Substitutions in an antibody Fv against a DUF721 domain

The starting design was an antibody Fv set against a largely helical surface of a DUF721 domain-containing protein from a Bacteroidales bacterium. All structures and binding effects described here were computed, and none was measured.

Target sequence: MGEPKSIGELLSKTLYNYKIEKKYALALIKANWEALVGSYIAQNTNSLDLRNKTLYININSAIIRYELSLQTEELVKRINLLFPYKIVHKINV

Starting Fv: VH: DVQLKQSGPGLVQPSQSLSITCTVSGFLLIFSNIHWVRQSPGKGLEWLGVIRFSGSTRYNAAFISRLTISKDNSKSQVFFKMNSLQANDTGIYYCGRTELFRFLDYWGQGTSVTVSS VL: DIQMTQTTSSLSASLGDRVTISCRASQDIRSRLNWYQQKPDGTVKLLIYYASQLQSGVPSRFSGSGSGTDYSLTISNLEQEDIATYFCQQSIISPMTFGGGTKLEIK

This is the structural model for those sequences.
């Protein structure tokens, strides 16, 4: 049973166009940030912004920033679990 | 209130299988890695394996032939099964959590396992 | 695999003392060194991560230091509840590996 696709799936793809997708995606990432990275990283995160499929993470601590920069591929995978499609392609710390 | 609570039998006959369930609360398994570590008199603390947030697993090479780790995200449970236990498998078995960074920030209470000879 | 060595397996000290527990890695682990406390009842908790970072809820009398291959855990003003075995662990390379432990007793 492959086709047809559900109305929910079709609407989900439509909602992930450039403008709507970015707005909802960032809000969902922010809402789950502590769950995604843990309390220590979350407490040291100043801001998150999503531009051109790149998540920009502003971190207070130089130690945390450096360690997080080594784990960006893993974090990309974790973040994209929130979505039916790959929304975040790259992380800039 | 992050908790990892372990269940499973404490006494195991030789050649039998060990099964331990690690039930978690205060966090979601879909965003966390769950590791298994044992402590034995002969080898101290020994990493056994991990089930990652994605469901993928990695095992210590010494145990890969007899160890299976699985999970049920909706039940918040991780399942540890090790086959063919022998006396030198006697020890305390722990589940433990890592988030993005690779330190075990919370541990289960431990499951004491004795393999009678 | 990276071998972690705690040369002191057992240590006795008095209440109020300052105690230092050493840990050595077989290669540079770039401060990816964590410390755990195992109480006599078998419960384990994280004390220090990344060599010197204190885990939330851990008393400030615990501190960590070191770099490269040589690391230390210091307990100032030793208290009765600090009776435990202390393990170091490296988190730079899989598989994670642990030191042999240092059992702390209070005389």
């Amino acid at each position: 049973m492959g086709e047809p696709k559900s109305i929910g799936e079709l609407l989900s793809k439509t909602l992930y166009n450039y403008k709507i997708e970015k707005k909802y995606a960032l809000a969902l990432i922010k809402a789950n940030w502590e769950a995604l990275v843990g309390s220590y990283i979350a407490q040291n995160t100043n801001s998150l912004d999503l531009r051109n499929k790149t998540l920009y993470i502003n971190i207070n601590s130089a130690i945390i920033r450096y360690e997080l920069s080594l784990q960006t591929e893993e974090l990309v995978k974790r973040i994209n679990l929130l979505f039916p499609y790959k929304i975040v392609h790259k992380i800039n710390v | 209130d992050v908790q990892l609570k372990q269940s499973g039998p404490g006494l195991v006959q030789p050649s039998q299988s060990l099964s331990i369930t690690c039930t978690v609360s205060g966090f979601l398994l879909i965003f966390s890695n769950i590791h298994w570590v044992r402590q034995s008199p002969g080898k101290g603390l020994e990493w056994l394996g991990v089930i990652r947030f994605s469901g993928s697993t990695r095992y210590n090479a010494a145990f890969i032939s007899r160890l299976t780790i699985s999970k049920d995200n909706s039940k918040s449970q991780v399942f540890f099964k090790m086959n063919s236990l022998q006396a030198n498998d006697t020890g305390i078995y722990y589940c433990g959590r890592t988030e993005l960074f690779r330190f075990l920030d919370y541990w289960g209470q431990g499951t004491s396992v004795t393999v009678s000879s | 695999d990276i071998q972690m060595t705690q040369t002191t397996s057992s240590l006795s000290a008095s209440l109020g003392d300052r105690v230092t527990i050493s840990c050595r890695a077989s290669q540079d682990i770039r401060s990816r060194l964590n410390w755990y406390q195992q109480k006599p009842d078998g419960t384990v908790k994280l004390l220090i991560y990344y060599a010197s970072q204190l885990q939330s809820g851990v008393p400030s009398r615990f501190s960590g230091s070191g770099s490269g291959t040589d690391y230390s855990l210091t307990i100032s003003n030793l208290e009765q509840e600090d009776i435990a075995t202390y393990f170091c662990q490296q988190s730079i390379i899989s598989p994670m590996t642990f030191g042999g432990g240092t059992k702390l007793e209070i005389k």

Numbering runs sequentially along each chain, without an antibody scheme. Antibody residues are marked VH or VL, and all others belong to the target.

In CDR-H1, VH Phe31 lay against Ala35, Leu36, Leu81 and Leu82, and in CDR-H2, VH Phe53 covered Glu74, Lys77, Arg78 and Leu81. CDR-H3 placed VH Leu100 and VH Phe101 around Ile41. VL Arg32 formed a salt bridge with Glu67, while VL Tyr49 and VL Gln53 met Tyr40.

The first variant changed VH phenylalanine 101 to leucine, and computed binding went up. The ring had contacted Ile41, Ile64, Glu67 and Leu68. Leucine kept Ile41 and reached Tyr40, and neighboring VH Arg102 gained a salt bridge to Glu67. Although some contacts elsewhere disappeared, the smaller side chain may have let the loop settle better. This variant became the parent, the design on which further substitutions were made.

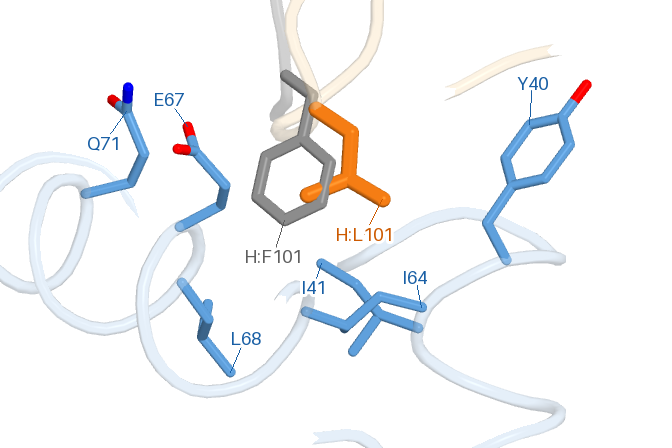
VH phenylalanine 101 to leucine near target Tyr40, Ile41 and Glu67, with the old side chain gray, the new one orange and the target blue. Only one of the repeated predictions is pictured each time, with dashes for its possible hydrogen bonds; the text follows the consensus of the predictions, so the two can differ.

Changing VH aspartate 105 to arginine, also in CDR-H3, was predicted to destabilize the complex severely. Aspartate had rested on Tyr40 and hydrogen-bonded to it, whereas arginine only grazed Ser39 and Tyr40. The VH Arg102 salt bridge also broke. A long, positive side chain probably could not replace a short hydrogen-bond acceptor here, and the parent was kept.

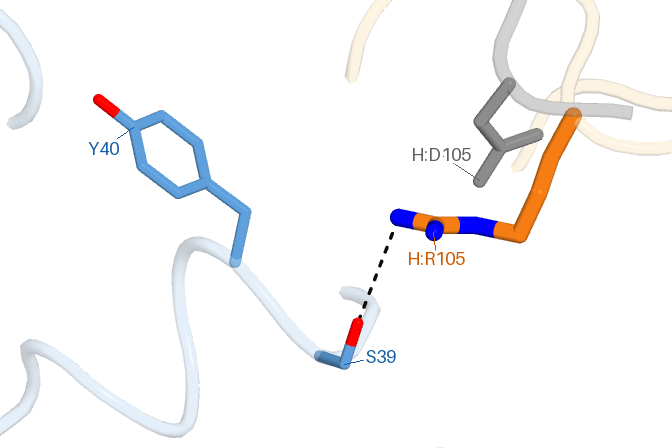
VH aspartate 105 to arginine, with target Ser39 and Tyr40.

Next came VH phenylalanine 31 to leucine, VH glutamate 99 to glycine, and VL tyrosines 49 and 50 to isoleucine. Together they scored above the parent and were carried forward. The Fv shifted on the target. VH Leu31 added Asn32 and Leu82 to the ring's contacts, VH Gly99 made a backbone hydrogen bond to Arg78, and the isoleucines retained the tyrosines' partners. VH Arg97 now paired with Glu34, and the VH Leu100 backbone bonded to that of Val37. Less bulk may have allowed a closer fit, though this variant could not apportion the credit.

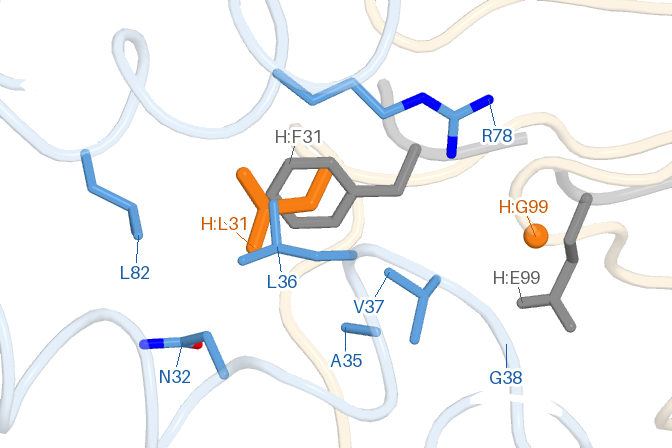
VH phenylalanine 31 to leucine and glutamate 99 to glycine, with target Asn32, Ala35, Leu36, Arg78 and Leu82.

With VH threonine 98 to alanine, VL glutamine 55 to phenylalanine and VL serine 56 to threonine, computed binding was essentially unchanged. VH position 98 remained peripheral, phenylalanine lay on Tyr40 as glutamine had, and threonine added a hydrogen bond to Gln43. Such an exposed bond may gain little over one to water. The parent stayed.

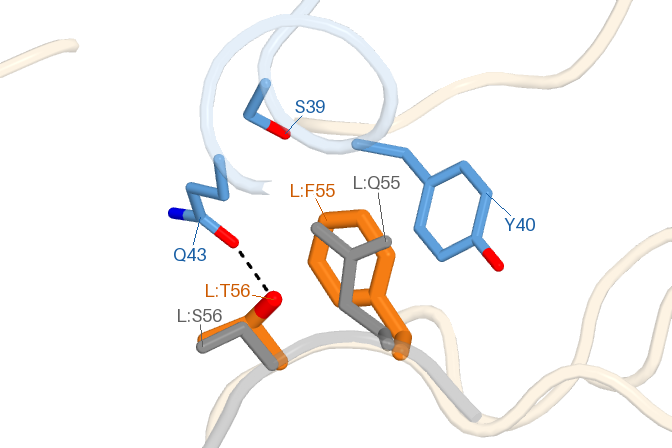
VL glutamine 55 to phenylalanine and serine 56 to threonine, with target Ser39, Tyr40 and Gln43.

A variant combining VH arginine 97 to lysine, VH leucine 100 to tyrosine, VL arginine 32 to serine and VL leucine 54 to arginine scored far below the parent. Its placement was too uncertain for contacts to be read. In the parent, the two arginines had bridged to Glu34 and Glu67, and VH Leu100 had sat among Val37, Gln71, Glu74, Leu75 and Arg78. Crowding that site or disturbing the charge pairs could each explain the loss.

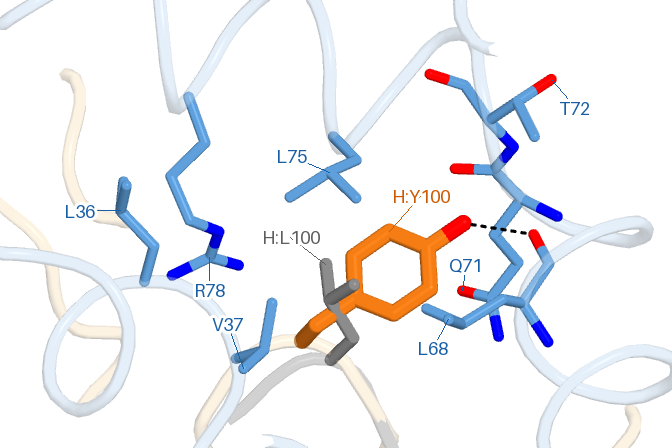
VH leucine 100 to tyrosine, with target Val37, Gln71, Leu75 and Arg78.

VH leucine 101 to alanine, VL arginine 32 to valine, VL glutamine 55 to tyrosine and VL serine 56 to threonine were together computed to be strongly unfavorable. Alanine lost the leucine's hold on Ile41 and Glu67, and valine offered nothing in place of the Glu67 salt bridge. Tyrosine and threonine hydrogen-bonded to Ser39 and Gln43, but these bonds at the rim apparently could not repay the losses nearer the center.

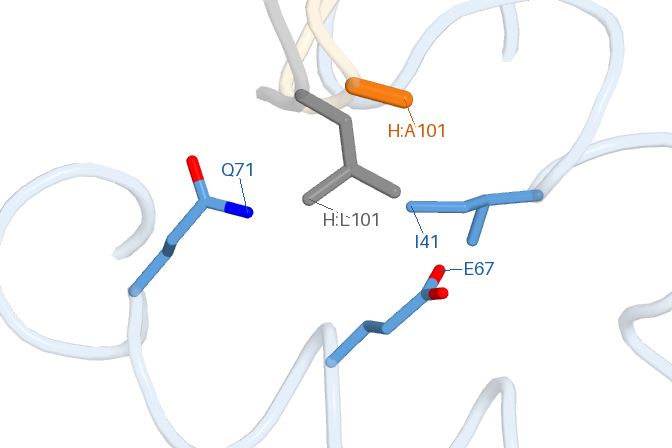
VH leucine 101 to alanine, with target Ile41, Glu67 and Gln71.

The next variant took VH leucine 28 to proline, VL isoleucines 49 and 50 to tyrosine, and VL glutamine 55 to glutamate. Computed binding went down. Proline stayed marginal, and VL Tyr49 still met Tyr40, but VL Tyr50 kept only Ile63, losing Glu67. Glutamate traded packing on Tyr40 for hydrogen bonds to Ser39 and Gln43. Thinner packing around Tyr40 and Glu67 may have been the cost, and the parent remained.

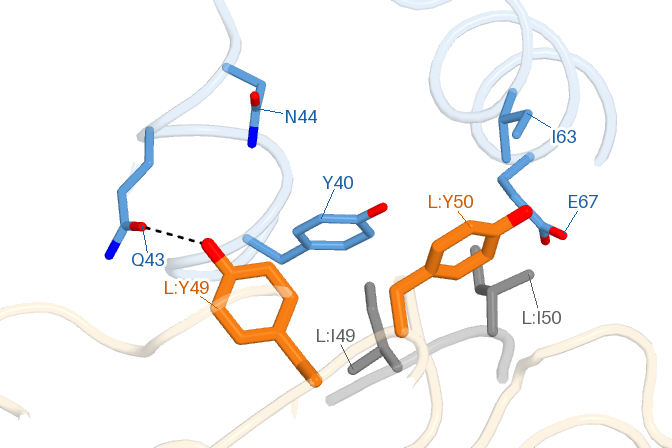
VL isoleucines 49 and 50 to tyrosine, with target Tyr40, Ile63 and Glu67.

VH leucine 28 to tyrosine, VL arginine 32 to tyrosine, VL glutamine 53 to isoleucine and VL glutamine 55 to tryptophan jointly scored well below the parent. VL Tyr32 replaced the salt bridge with a hydrogen bond and packing on Glu67, both glutamine replacements still touched Tyr40, and VH Tyr28 merely brushed Asn32. The clearer losses were in CDR-H3, whose links to Glu34, Arg78 and the Ser39 backbone disappeared. The added bulk may have displaced that loop.

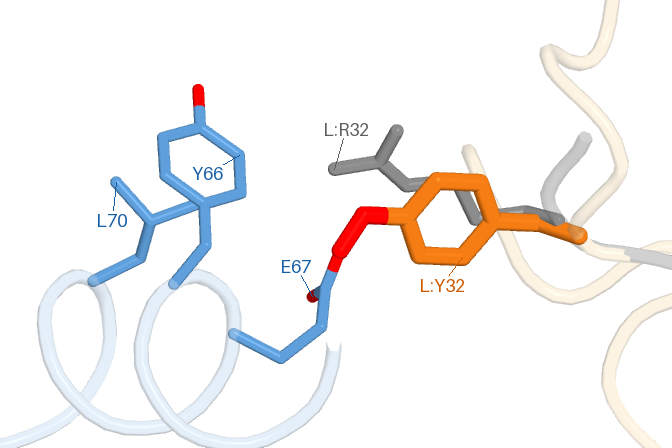
VL arginine 32 to tyrosine, with target Tyr66, Glu67 and Leu70.

Returning VH leucine 31 to phenylalanine, on its own, was predicted to destabilize the complex greatly. The ring reached Leu81 but gave up Asn32. Farther away, VH Arg97 lost Glu34 and VH Asp105 lost its hydrogen bonds to Ser39. This single substitution showed a predicted preference for leucine in this parent, perhaps because the ring propped the heavy chain away from those polar partners.

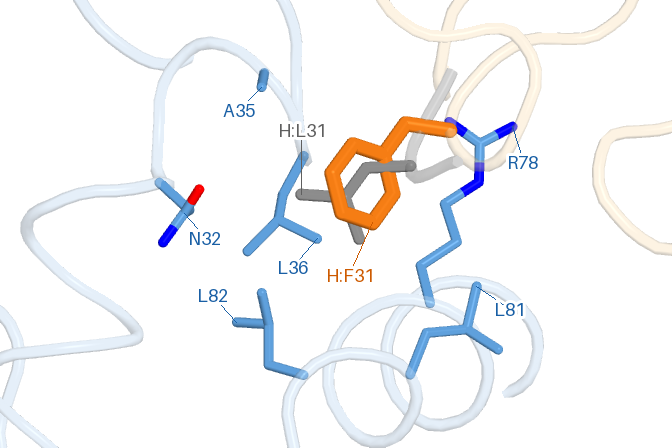
VH leucine 31 to phenylalanine, with target Asn32, Ala35, Leu36, Leu81 and Leu82.

VH serine 32 to phenylalanine, with VL leucine 54 to glycine and VL glutamine 55 to leucine, was computed to be unfavorable. The new ring rested on Ala35, which serine had only skimmed, but adjacent VH Leu31 lost Asn32, Leu36 and Leu82. VL position 54 still had no stable contact, and VL Leu55 scarcely reached Tyr40. The ring may have gained its contact at its neighbor's expense.

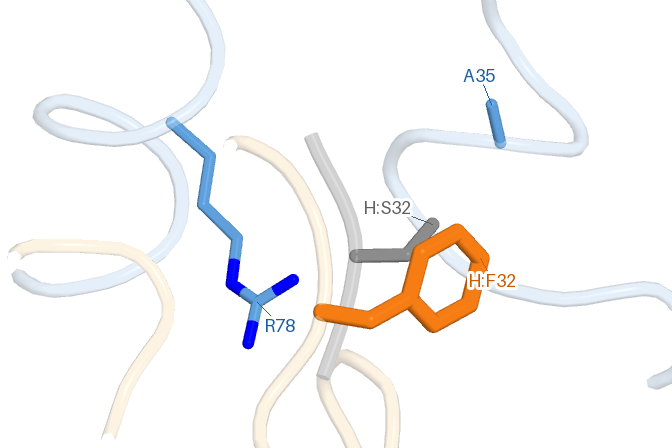
VH serine 32 to phenylalanine, with target Ala35 and Arg78.

Computed binding fell with VH serine 56 to threonine, VL arginine 32 to tyrosine and VL isoleucines 49 and 50 to tyrosine. VH position 56 stayed off the target. VL Tyr32 hydrogen-bonded to Glu67 and VL Tyr49 to Gln43, but VL Tyr50 again lost Glu67, and VH Leu101 left Ile41 and Glu67 for Tyr40. Both variants restoring the tyrosine pair had scored lower, suggesting that the isoleucines fitted better, though the pair was never tested alone.

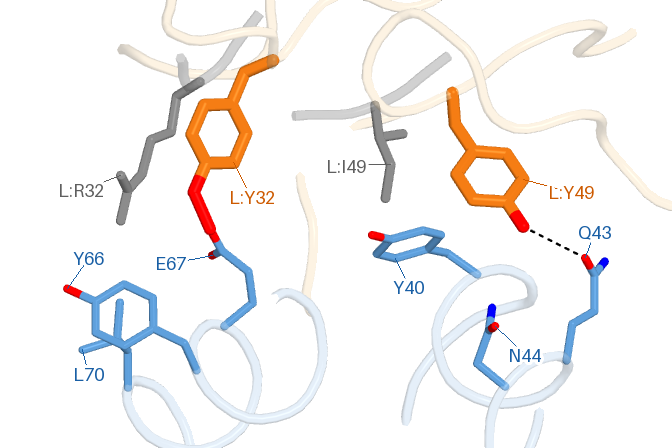
VL isoleucine 49 and arginine 32 to tyrosine, with target Tyr40, Gln43 and Glu67.

Another variant joined VH arginine 97 to lysine, VH leucine 100 to asparagine and VL isoleucine 49 to leucine, and computed binding dropped sharply. Lysine failed to keep the Glu34 salt bridge. Asparagine preserved the backbone bond to Val37 and touched Leu68 and Gln71, but lost the packing on Val37, Glu74, Leu75 and Arg78. VL Leu49 still met Tyr40. A polar amide in a largely hydrophobic site and a shorter cation were both plausible causes.

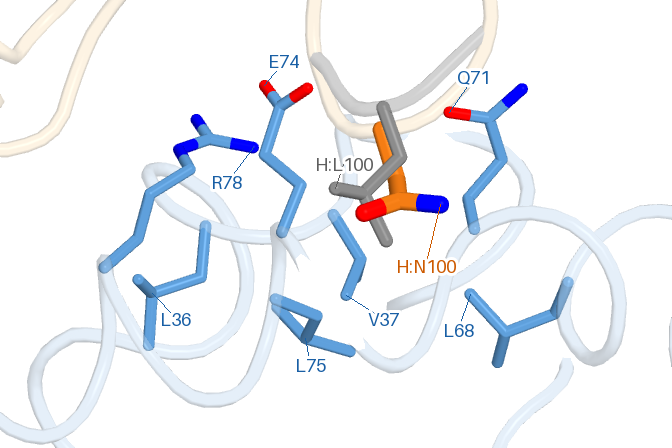
VH leucine 100 to asparagine, with target Val37, Leu68, Gln71 and Leu75.

VL isoleucine 92 to leucine, in CDR-L3, scored level with the parent and was not kept. Neither side chain made lasting contact with the target, so the exchange probably had little to act on.

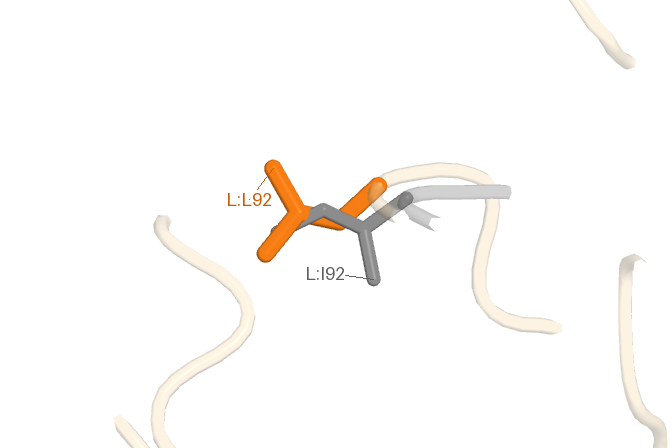
VL isoleucine 92 to leucine, with no target residue near enough to be drawn.

VH leucine 104 to isoleucine, VL arginine 32 to tyrosine and VL methionine 96 to tryptophan were together predicted to stabilize the complex, and this variant became the parent. Tyrosine again exchanged the Glu67 salt bridge for a hydrogen bond and packing, and VH Ser32 gained a bond to the Ala35 backbone. The other two positions had no stable target contact before or after, though they may have supported the loops from within. Since VL Tyr32 had also appeared in two lower-scoring variants, its own contribution remained uncertain.

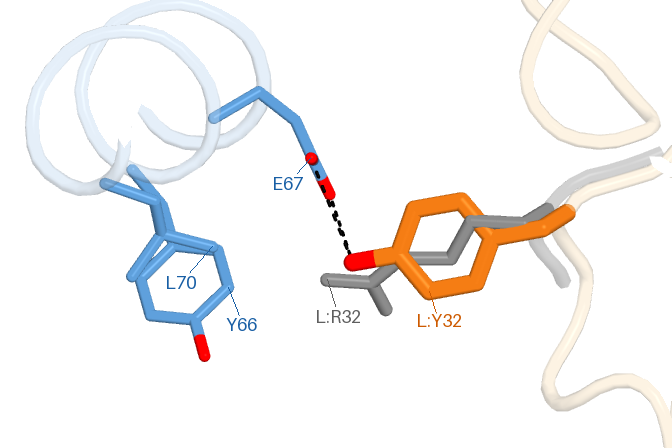
VL arginine 32 to tyrosine, with target Tyr66, Glu67 and Leu70.

VH isoleucine 30 to arginine was computed to be about neutral. Arginine hydrogen-bonded to the backbone of Leu81, which isoleucine had only grazed, but VH Leu31 and VH Ser32 both lost contacts with Ala35. The effects may have canceled, and the parent was retained.

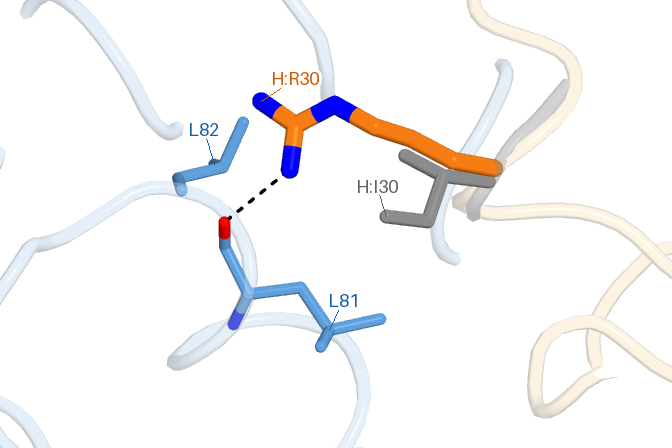
VH isoleucine 30 to arginine, with target Leu81 and Leu82.

The best design therefore carried VH Leu31, Gly99, Leu101 and Ile104, with VL Tyr32, Ile49, Ile50 and Trp96. Its computed binding was far above that of the start, and its interface was predicted with confidence.

Final Fv: VH: DVQLKQSGPGLVQPSQSLSITCTVSGFLLILSNIHWVRQSPGKGLEWLGVIRFSGSTRYNAAFISRLTISKDNSKSQVFFKMNSLQANDTGIYYCGRTGLLRFIDYWGQGTSVTVSS VL: DIQMTQTTSSLSASLGDRVTISCRASQDIRSYLNWYQQKPDGTVKLLIIIASQLQSGVPSRFSGSGSGTDYSLTISNLEQEDIATYFCQQSIISPWTFGGGTKLEIK

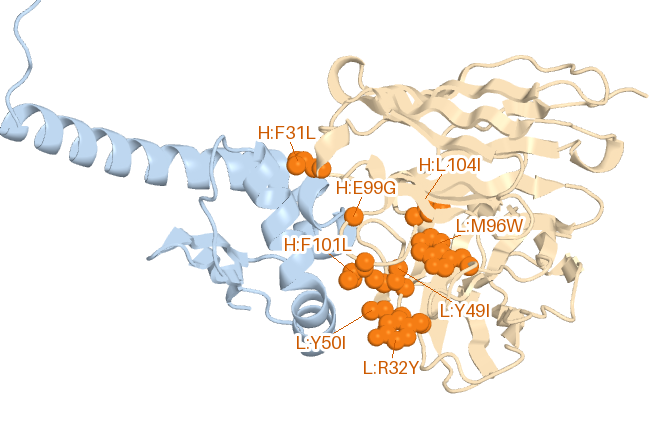
The final complex, with the target pale blue, the Fv pale orange and side chains differing from the start as orange spheres.

For this target, the predictions favored moderate-sized hydrophobic side chains at the center: leucine at VH 31 against Ala35, Leu36 and Leu82, at VH 100 between Val37 and Leu75, and at VH 101 on Ile41. VH Phe53, never varied, covered the stretch from Glu74 to Leu81. Around these, the favored designs had VH Arg97 paired with Glu34, VH Asp105 bonded to Ser39 despite its nearness to Glu34, and glycine at VH 99 with its backbone bonded to Arg78. Isoleucines at VL 49 and 50 packed on Tyr40 and Glu67, and either arginine or tyrosine at VL 32 engaged Glu67.

The predictions argued most directly against phenylalanine at VH 31 and 101 and arginine at VH 105. Evidence from combined substitutions also discouraged tyrosine or asparagine at VH 100, alanine at VH 101, lysine at VH 97, a ring at VH 32 and short side chains at VL 32. Extra hydrogen bonds at the rim brought no evident gain in computed binding, especially when central packing was lost.